Antibody Fv variants against a molybdopterin synthase sulfur carrier subunit

A terminal glycine, the last residue of a tail ending Pro-Pro-Val-Ser-Gly-Gly, was the most distinctive feature of this site. The target was the molybdopterin synthase sulfur carrier subunit from Planctomycetota. All structures and binding outcomes described here came from computational prediction, not from measurement.

Target sequence: MTVLLFARARDLLGIDRLEIDEAATVGDLRRRLTQLYPKLAGLAAVSAFAVNNEFASDTTPIPANAEVALLPPVSGG

Starting Fv: VH: DVQLQESGPSLVKPSQTLSLTCSVTGDSITNDGWSWIRKFPGNRLEYMGFVMDDRLALYNPSLKSRISITRDTSKNQYYLDLNSVTTEDTATYYCANYYLAYWGQGTLVTVSA VL: DIVLTQSPATLSVTPGNSVSLSCRASQSVGNRLHWYQQKSHESPRLLIKYASTRESGIPSRFSGSGSGTDFTLSINSVETEDFGMYFCQQGVNGRVTFGGGTKLEIK

Backbone model:
Amino acid sequence: MTVLLFARARDLLGIDRLEIDEAATVGDLRRRLTQLYPKLAGLAAVSAFAVNNEFASDTTPIPANAEVALLPPVSGG
Amino acid sequence: DVQLQESGPSLVKPSQTLSLTCSVTGDSITNDGWSWIRKFPGNRLEYMGFVMDDRLALYNPSLKSRISITRDTSKNQYYLDLNSVTTEDTATYYCANYYLAYWGQGTLVTVSA
Amino acid sequence: DIVLTQSPATLSVTPGNSVSLSCRASQSVGNRLHWYQQKSHESPRLLIKYASTRESGIPSRFSGSGSGTDFTLSINSVETEDFGMYFCQQGVNGRVTFGGGTKLEIK
């Protein structure tokens, strides 16, 4: 699956996307990102996710060929 | 310095589409996400949604059936389209970056017959 | 969505006196609560980010405190340019909400 990185997440890794092997749910993906990319772990813990342009929770299943986005917290500044 | 400026009509008739443009200067719109916020009479603020790139836009669920936020990187602009407006859509519309640190000056749109 | 409730709705103060504005969240937002000022015919201006960090250029008479669900914006020795609307804002789950605002007006 493709994980799109924006804003702080893109800045941390210097890339705008990751290719990740299958994860069953958003929670599984969050854990995989923490393991594979330790620099992203702090941000991934506090960020929301979108699956195919819909807000998702950690229990949301990830369908095949989904586009997933890591959404950093909105903060003033 | 990043600057944002809203443009578009100030008067829209009910049932029409409200279309606004935000022009961004001082940075490329590919470097951030871009939001629309509106303020109703009575000072209530509503976050409408954002666009991050050509593949990602997320909207306030209350607007989801009639809102579209898109961008044009060649013009360094992004857009709001709000369909089927009613007088309850009368508000001052602001563009802002994803983090809500940079705001446009706002443009009042009145929906009236 | 996380509802932010601001009180009081209107606060009348004589310049030189100090005030505190309240924002209460319907569930914990940690320290991810931000404060904006909006004067008449202007766009919102960020004052305080992450509950207590002043934005660059904001006078030291503005301070923020709180965590979890209870937050306070304090203005020591209110000046005439401080009158206007104050909003709290959060976006911890990607869903941005604003408080209903407190109007600070001259007594």

Binder residues carry HC or LC for the heavy or light chain, numbered sequentially along each; residues without a prefix belong to the target. In the starting model, HC CDR2 lay across Phe6 and a patch formed by Ala50, Asn53, Glu54, Phe55 and Leu71, while HC CDR3 and the LC surrounded the tail, Pro72 to Gly77. Each mutation was made on the incumbent, the best design up to that point.

The first variant, HC p.Asp53Glu, changed a CDR2 residue that rested against Phe6. In the model it looked like a better binder than the starting design and became the incumbent. The glutamate formed a salt bridge with Arg17, though it also came near the like charge of Asp16, and LC His34 and LC Gln89 gained hydrogen bonds to the tail backbone. The extra methylene probably brought the carboxylate within reach of a positive partner.

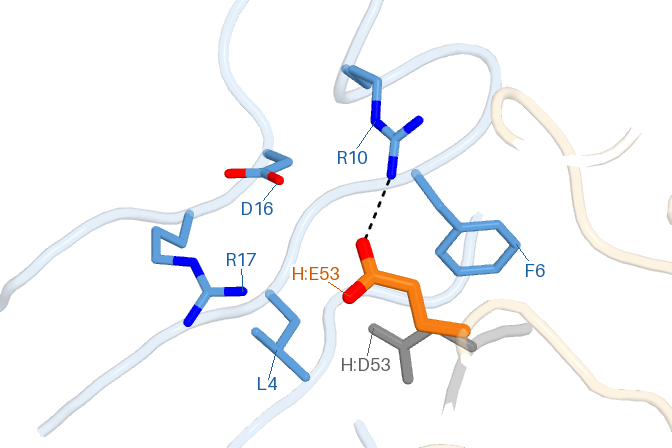
HC p.Asp53Glu beside Phe6, Arg10, Asp16 and Arg17, with the old side chain gray, the new one orange and target residues blue. Dashes in these pictures mark polar contacts in a single prediction; the discussion ignores those that don't recur across predictions.

LC p.Gly91Thr added a side chain in CDR3, where the glycine had grazed Pro73 and Val74. For this binder, the mutation was predicted to help binding, and it was carried forward. The threonine only brushed Val74 and Ser75, while HC Tyr99 traded its backbone hydrogen bonds with Gly76 and Gly77 for contact with Pro73 and Val74. A small side chain may have helped seat the tail.

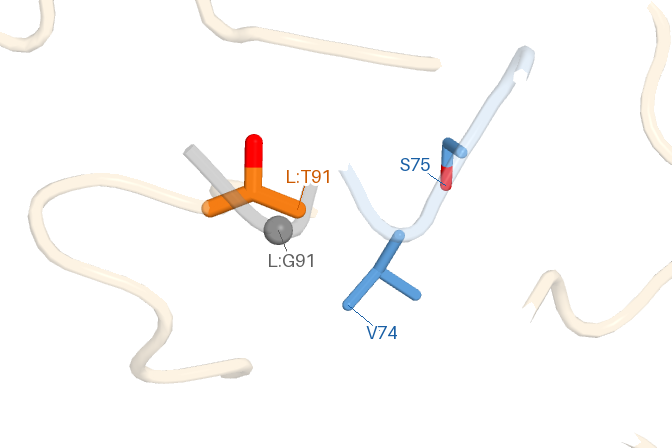
LC p.Gly91Thr with Val74 and Ser75.

HC p.Tyr59Arg replaced a CDR2 tyrosine in marginal contact with Phe55. Should the binder carry it, affinity was predicted to fall sharply. The arginine was equally peripheral, but the bridge from HC Glu53 to Arg17 disappeared, as did HC Tyr99's contacts with Pro72 and Pro73. The tyrosine may have been supporting the binder's own structure.

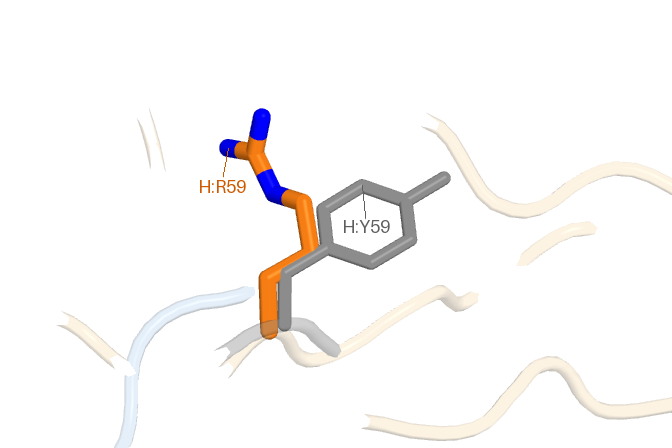
HC p.Tyr59Arg, with no target residue close enough to be drawn.

LC p.Asn93Asp put a charge on a CDR3 residue lying against Ser57. With the incumbent as the baseline, computed affinity stayed about level, and the mutation was not kept. The similarly shaped aspartate made the same contact, suggesting that charge mattered little there.

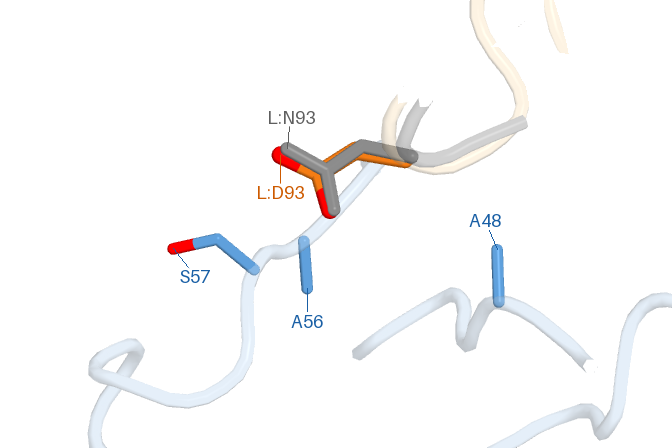
LC p.Asn93Asp with Ala48, Ala56 and Ser57.

HC p.Ala57Ser added a hydroxyl to a CDR2 residue that just reached Asn53. The variant's modelled engagement with the target intensified, and it became the incumbent. The serine itself made no closer contact, but HC Met52 gained Pro72, and HC Glu53 left Asp16 and Arg17 to lie against Phe6 and pair with Arg10. The benefit was probably indirect, through a shift of the loop.

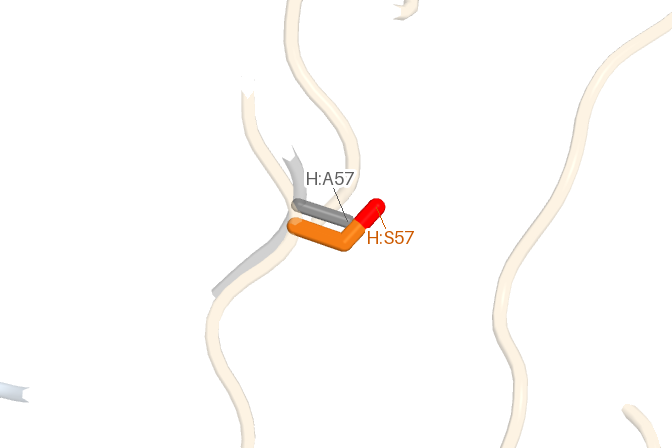
HC p.Ala57Ser, with no target residue near enough to appear.

HC p.Glu53Val exchanged that glutamate, with its Phe6 contact and Arg10 salt bridge, for a short hydrophobe. The variant looked like a worse binder than the incumbent in the prediction. Valine merely skimmed Leu4, and HC Arg55 lost Phe6 and its hydrogen bond to Leu5. Taken with the aspartate result, this suggested that the position needed both length and negative charge.

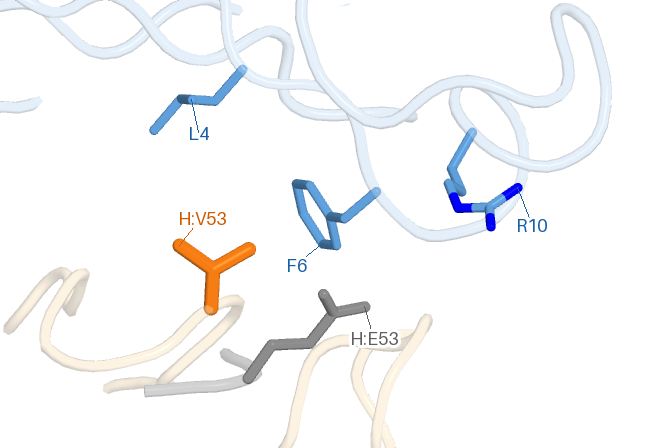
HC p.Glu53Val with Leu4, Phe6 and Arg10.

LC p.Thr91Tyr enlarged a residue that by now sat against Val74. For this binder, it was predicted to hinder binding severely. The ring touched Pro73, Val74 and Ser75, but distant contacts with Asp16, Ala56 and Ala69 were lost. There seemed to be room for threonine, whereas tyrosine probably pushed the target out of register.

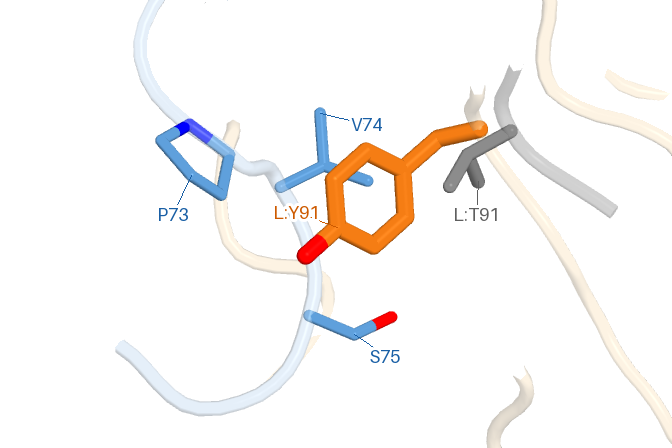
LC p.Thr91Tyr with Pro73, Val74 and Ser75.

HC p.Leu58Ser shortened the CDR2 leucine that covered Ala50, Asn53, Glu54, Phe55 and Leu71. Predicted affinity dropped steeply, and the complex could not be placed with confidence. No new contacts could be read, but a small polar group would be expected to leave this partly hydrophobic patch unfilled.

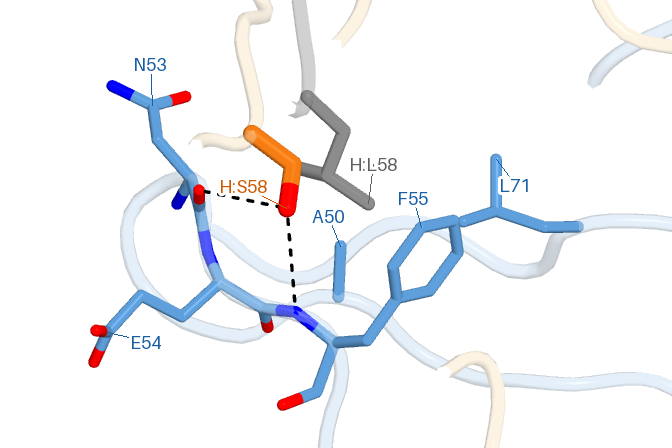
HC p.Leu58Ser with Ala50, Asn53, Glu54, Phe55 and Leu71.

HC p.Arg55Met removed a CDR2 arginine that hydrogen-bonded to the backbones of Leu5 and Asp16 and leaned on Phe6 and Asp16, close to the like charges of Arg10 and Arg17. Relative to the incumbent, it lowered computed affinity. Methionine found no stable contact. The hydrogen bonds were apparently worth more than any relief from repulsion.

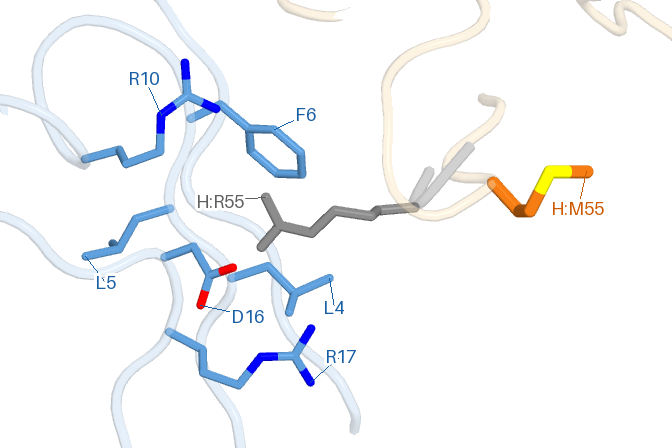
HC p.Arg55Met with Leu5, Phe6, Arg10, Asp16 and Arg17.

HC p.Asn31Arg introduced a positive charge in CDR1, where the asparagine lightly touched Arg10. Engagement was predicted to remain steady, and the incumbent stood. The new arginine stayed at the fringe of Arg10, probably free enough to avoid its charge.

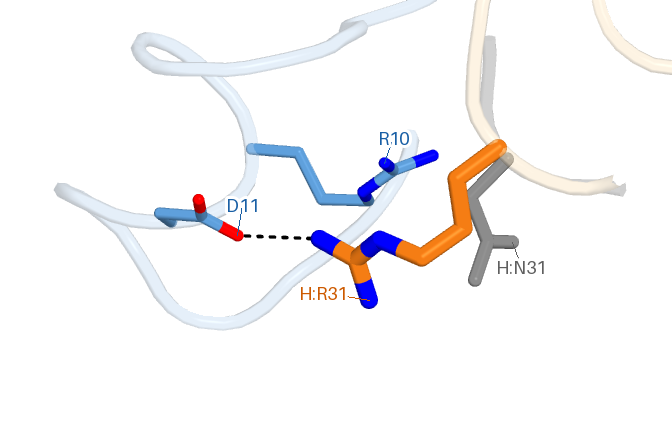
HC p.Asn31Arg with Arg10 and Asp11.

LC p.Tyr50His put a smaller ring in CDR2, where the tyrosine lay against Ser75. The modelled variant looked like a weaker binder than the incumbent. Histidine only grazed Ser75 and Gly76, and contacts with Ala56 and Ala69 lapsed elsewhere. The larger ring likely made a better wall for the tail.

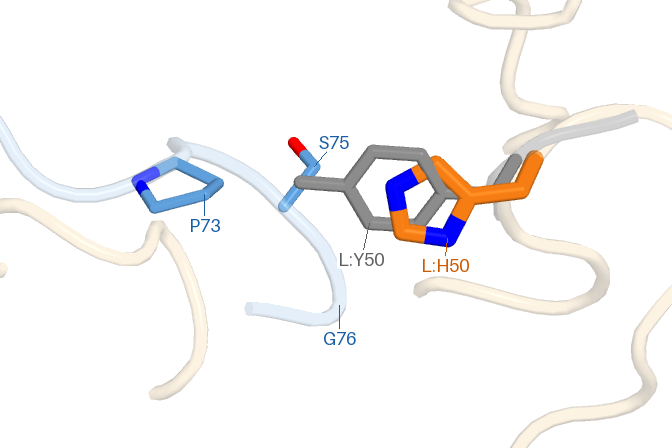
LC p.Tyr50His with Pro73, Ser75 and Gly76.

HC p.Tyr98Leu altered a CDR3 tyrosine that touched Pro72 and Val74 and hydrogen-bonded to the Pro72 backbone. The mutation was predicted to hinder binding greatly. Leucine kept both nonpolar contacts but could not supply the hydrogen bond. That bond probably mattered, although this variant could not separate the loss of the hydroxyl from that of the ring.

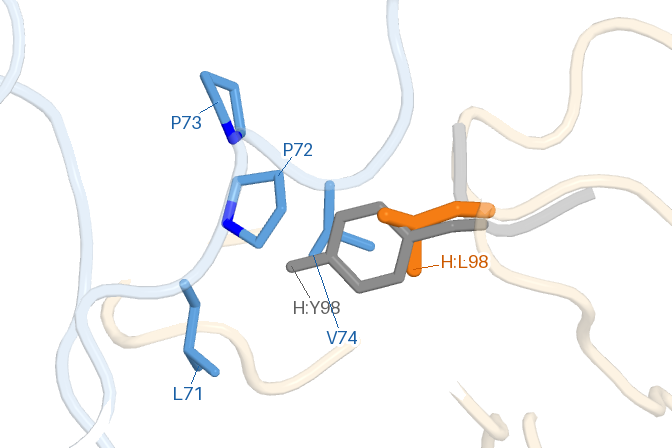
HC p.Tyr98Leu with Leu71, Pro72, Pro73 and Val74.

LC p.Gly94Val placed a branched side chain on a CDR3 glycine that skirted Ala48 and Phe55. With it, affinity was predicted to fall a long way. Valine pressed against Phe55, but LC Asn93 lost Ala56 and HC Met52 lost Pro72. The loop may have needed the small size or backbone freedom of glycine.

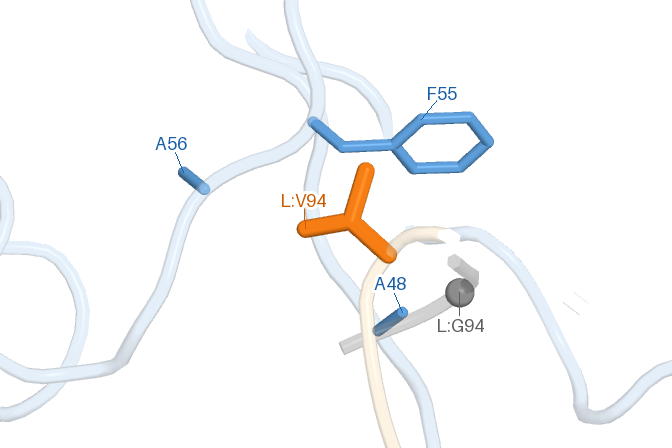
LC p.Gly94Val with Ala48, Phe55 and Ala56.

HC p.Leu58Tyr put an aromatic ring in place of the leucine spanning Ala50, Asn53, Glu54, Phe55 and Leu71. Against the incumbent, it lowered predicted affinity drastically, and no reliable binding arrangement emerged. Since serine had also fared badly, the patch seemed to require a hydrophobe of about leucine's size and shape.

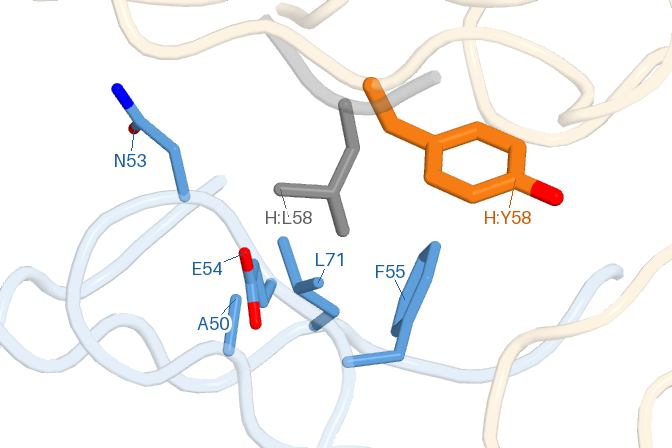
HC p.Leu58Tyr with Ala50, Asn53, Glu54, Phe55 and Leu71.

HC p.Asn31Glu tried a negative charge at the asparagine on the edge of Arg10. Modelled engagement was about unchanged, and the mutation was not adopted. The glutamate formed no salt bridge and remained in faint contact. With neither charge making a difference, the position appeared to lie outside the working interface.

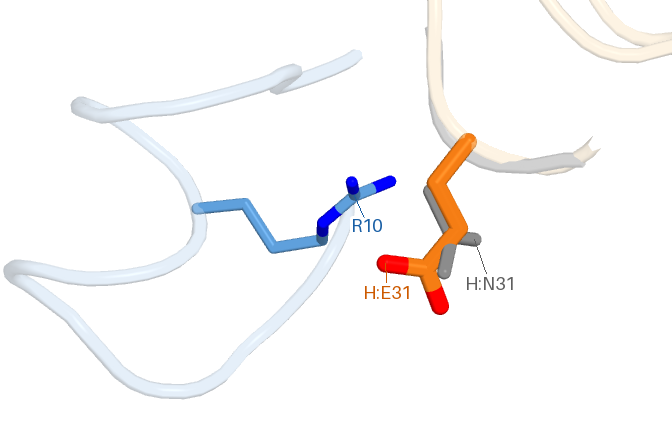
HC p.Asn31Glu with Arg10.

LC p.Val96Ala trimmed a CDR3 valine that had only slight contact with Val74. The prediction made it look like a far worse binder than the incumbent. Alanine still brushed Val74, but HC Met52 lost Pro72 and HC Arg55 lost its hydrogen bonds to Leu5 and Asp16. The local contact did not explain this; the valine may have braced the junction between the chains.

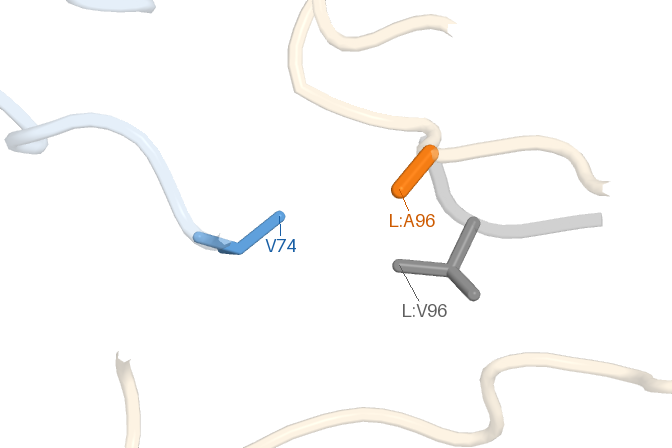
LC p.Val96Ala with Val74.

LC p.Gly94Met gave the glycine bordering Ala48 and Phe55 a long, flexible side chain. For this binder, it was predicted to hinder binding badly. Methionine reached Phe55 and Val74, while both HC Met52 and HC Tyr99 lost Pro72. As with valine, added bulk seemed to disturb the fit around the tail.

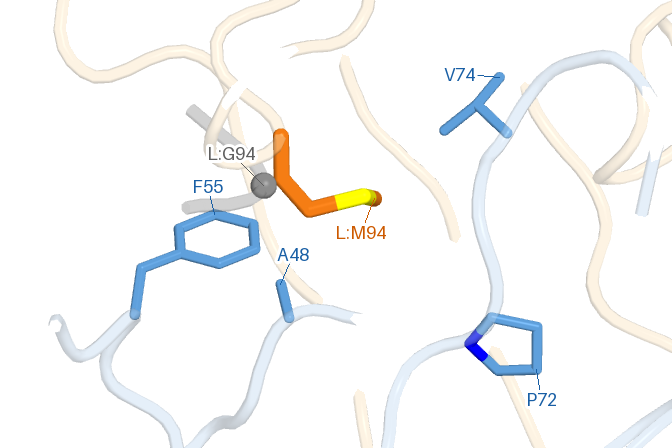
LC p.Gly94Met with Ala48, Phe55, Pro72 and Val74.

The best design overall combined HC p.Asp53Glu, LC p.Gly91Thr and HC p.Ala57Ser. It was predicted to bind far better than the starting Fv, with a confidently modelled interface.

Final Fv: VH: DVQLQESGPSLVKPSQTLSLTCSVTGDSITNDGWSWIRKFPGNRLEYMGFVMEDRLSLYNPSLKSRISITRDTSKNQYYLDLNSVTTEDTATYYCANYYLAYWGQGTLVTVSA VL: DIVLTQSPATLSVTPGNSVSLSCRASQSVGNRLHWYQQKSHESPRLLIKYASTRESGIPSRFSGSGSGTDFTLSINSVETEDFGMYFCQQTVNGRVTFGGGTKLEIK

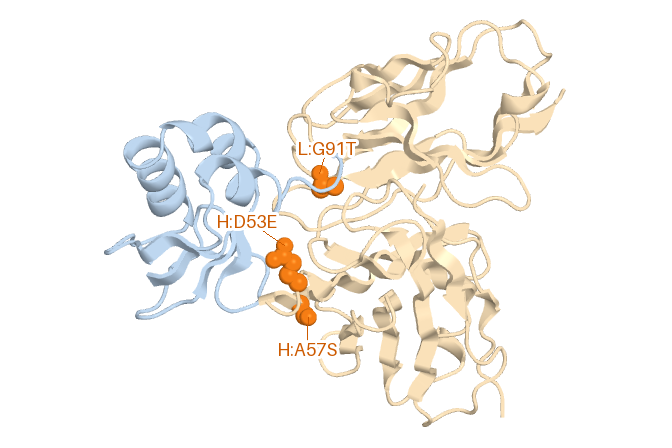
The whole final complex, with the target pale blue, the binder pale orange and the side chains that differ from the start as orange spheres.

The predictions favored a binder that held three parts of this target together. The patch from Ala50 to Phe55, with Leu71, wanted a medium aliphatic side chain such as HC Leu58. The region around Phe6 wanted a long acid at HC 53 to reach a target arginine, and HC Arg55 to hydrogen-bond to the backbones of Leu5 and Asp16. The tail wanted HC Tyr98 bonded to Pro72, LC Tyr50 against Ser75, and a modest side chain such as LC Thr91 beside Val74.

Behind those contacts, the predictions favored serine at HC 57 and the retention of HC Tyr59, LC Gly94 and LC Val96, although each touched the target only lightly. The charges tried at HC 31 and LC 93 offered nothing. The models argued against resizing HC Leu58, giving up the polar anchors, and adding bulk such as tyrosine at LC 91 or valine or methionine at LC 94, where new local contacts came with losses elsewhere.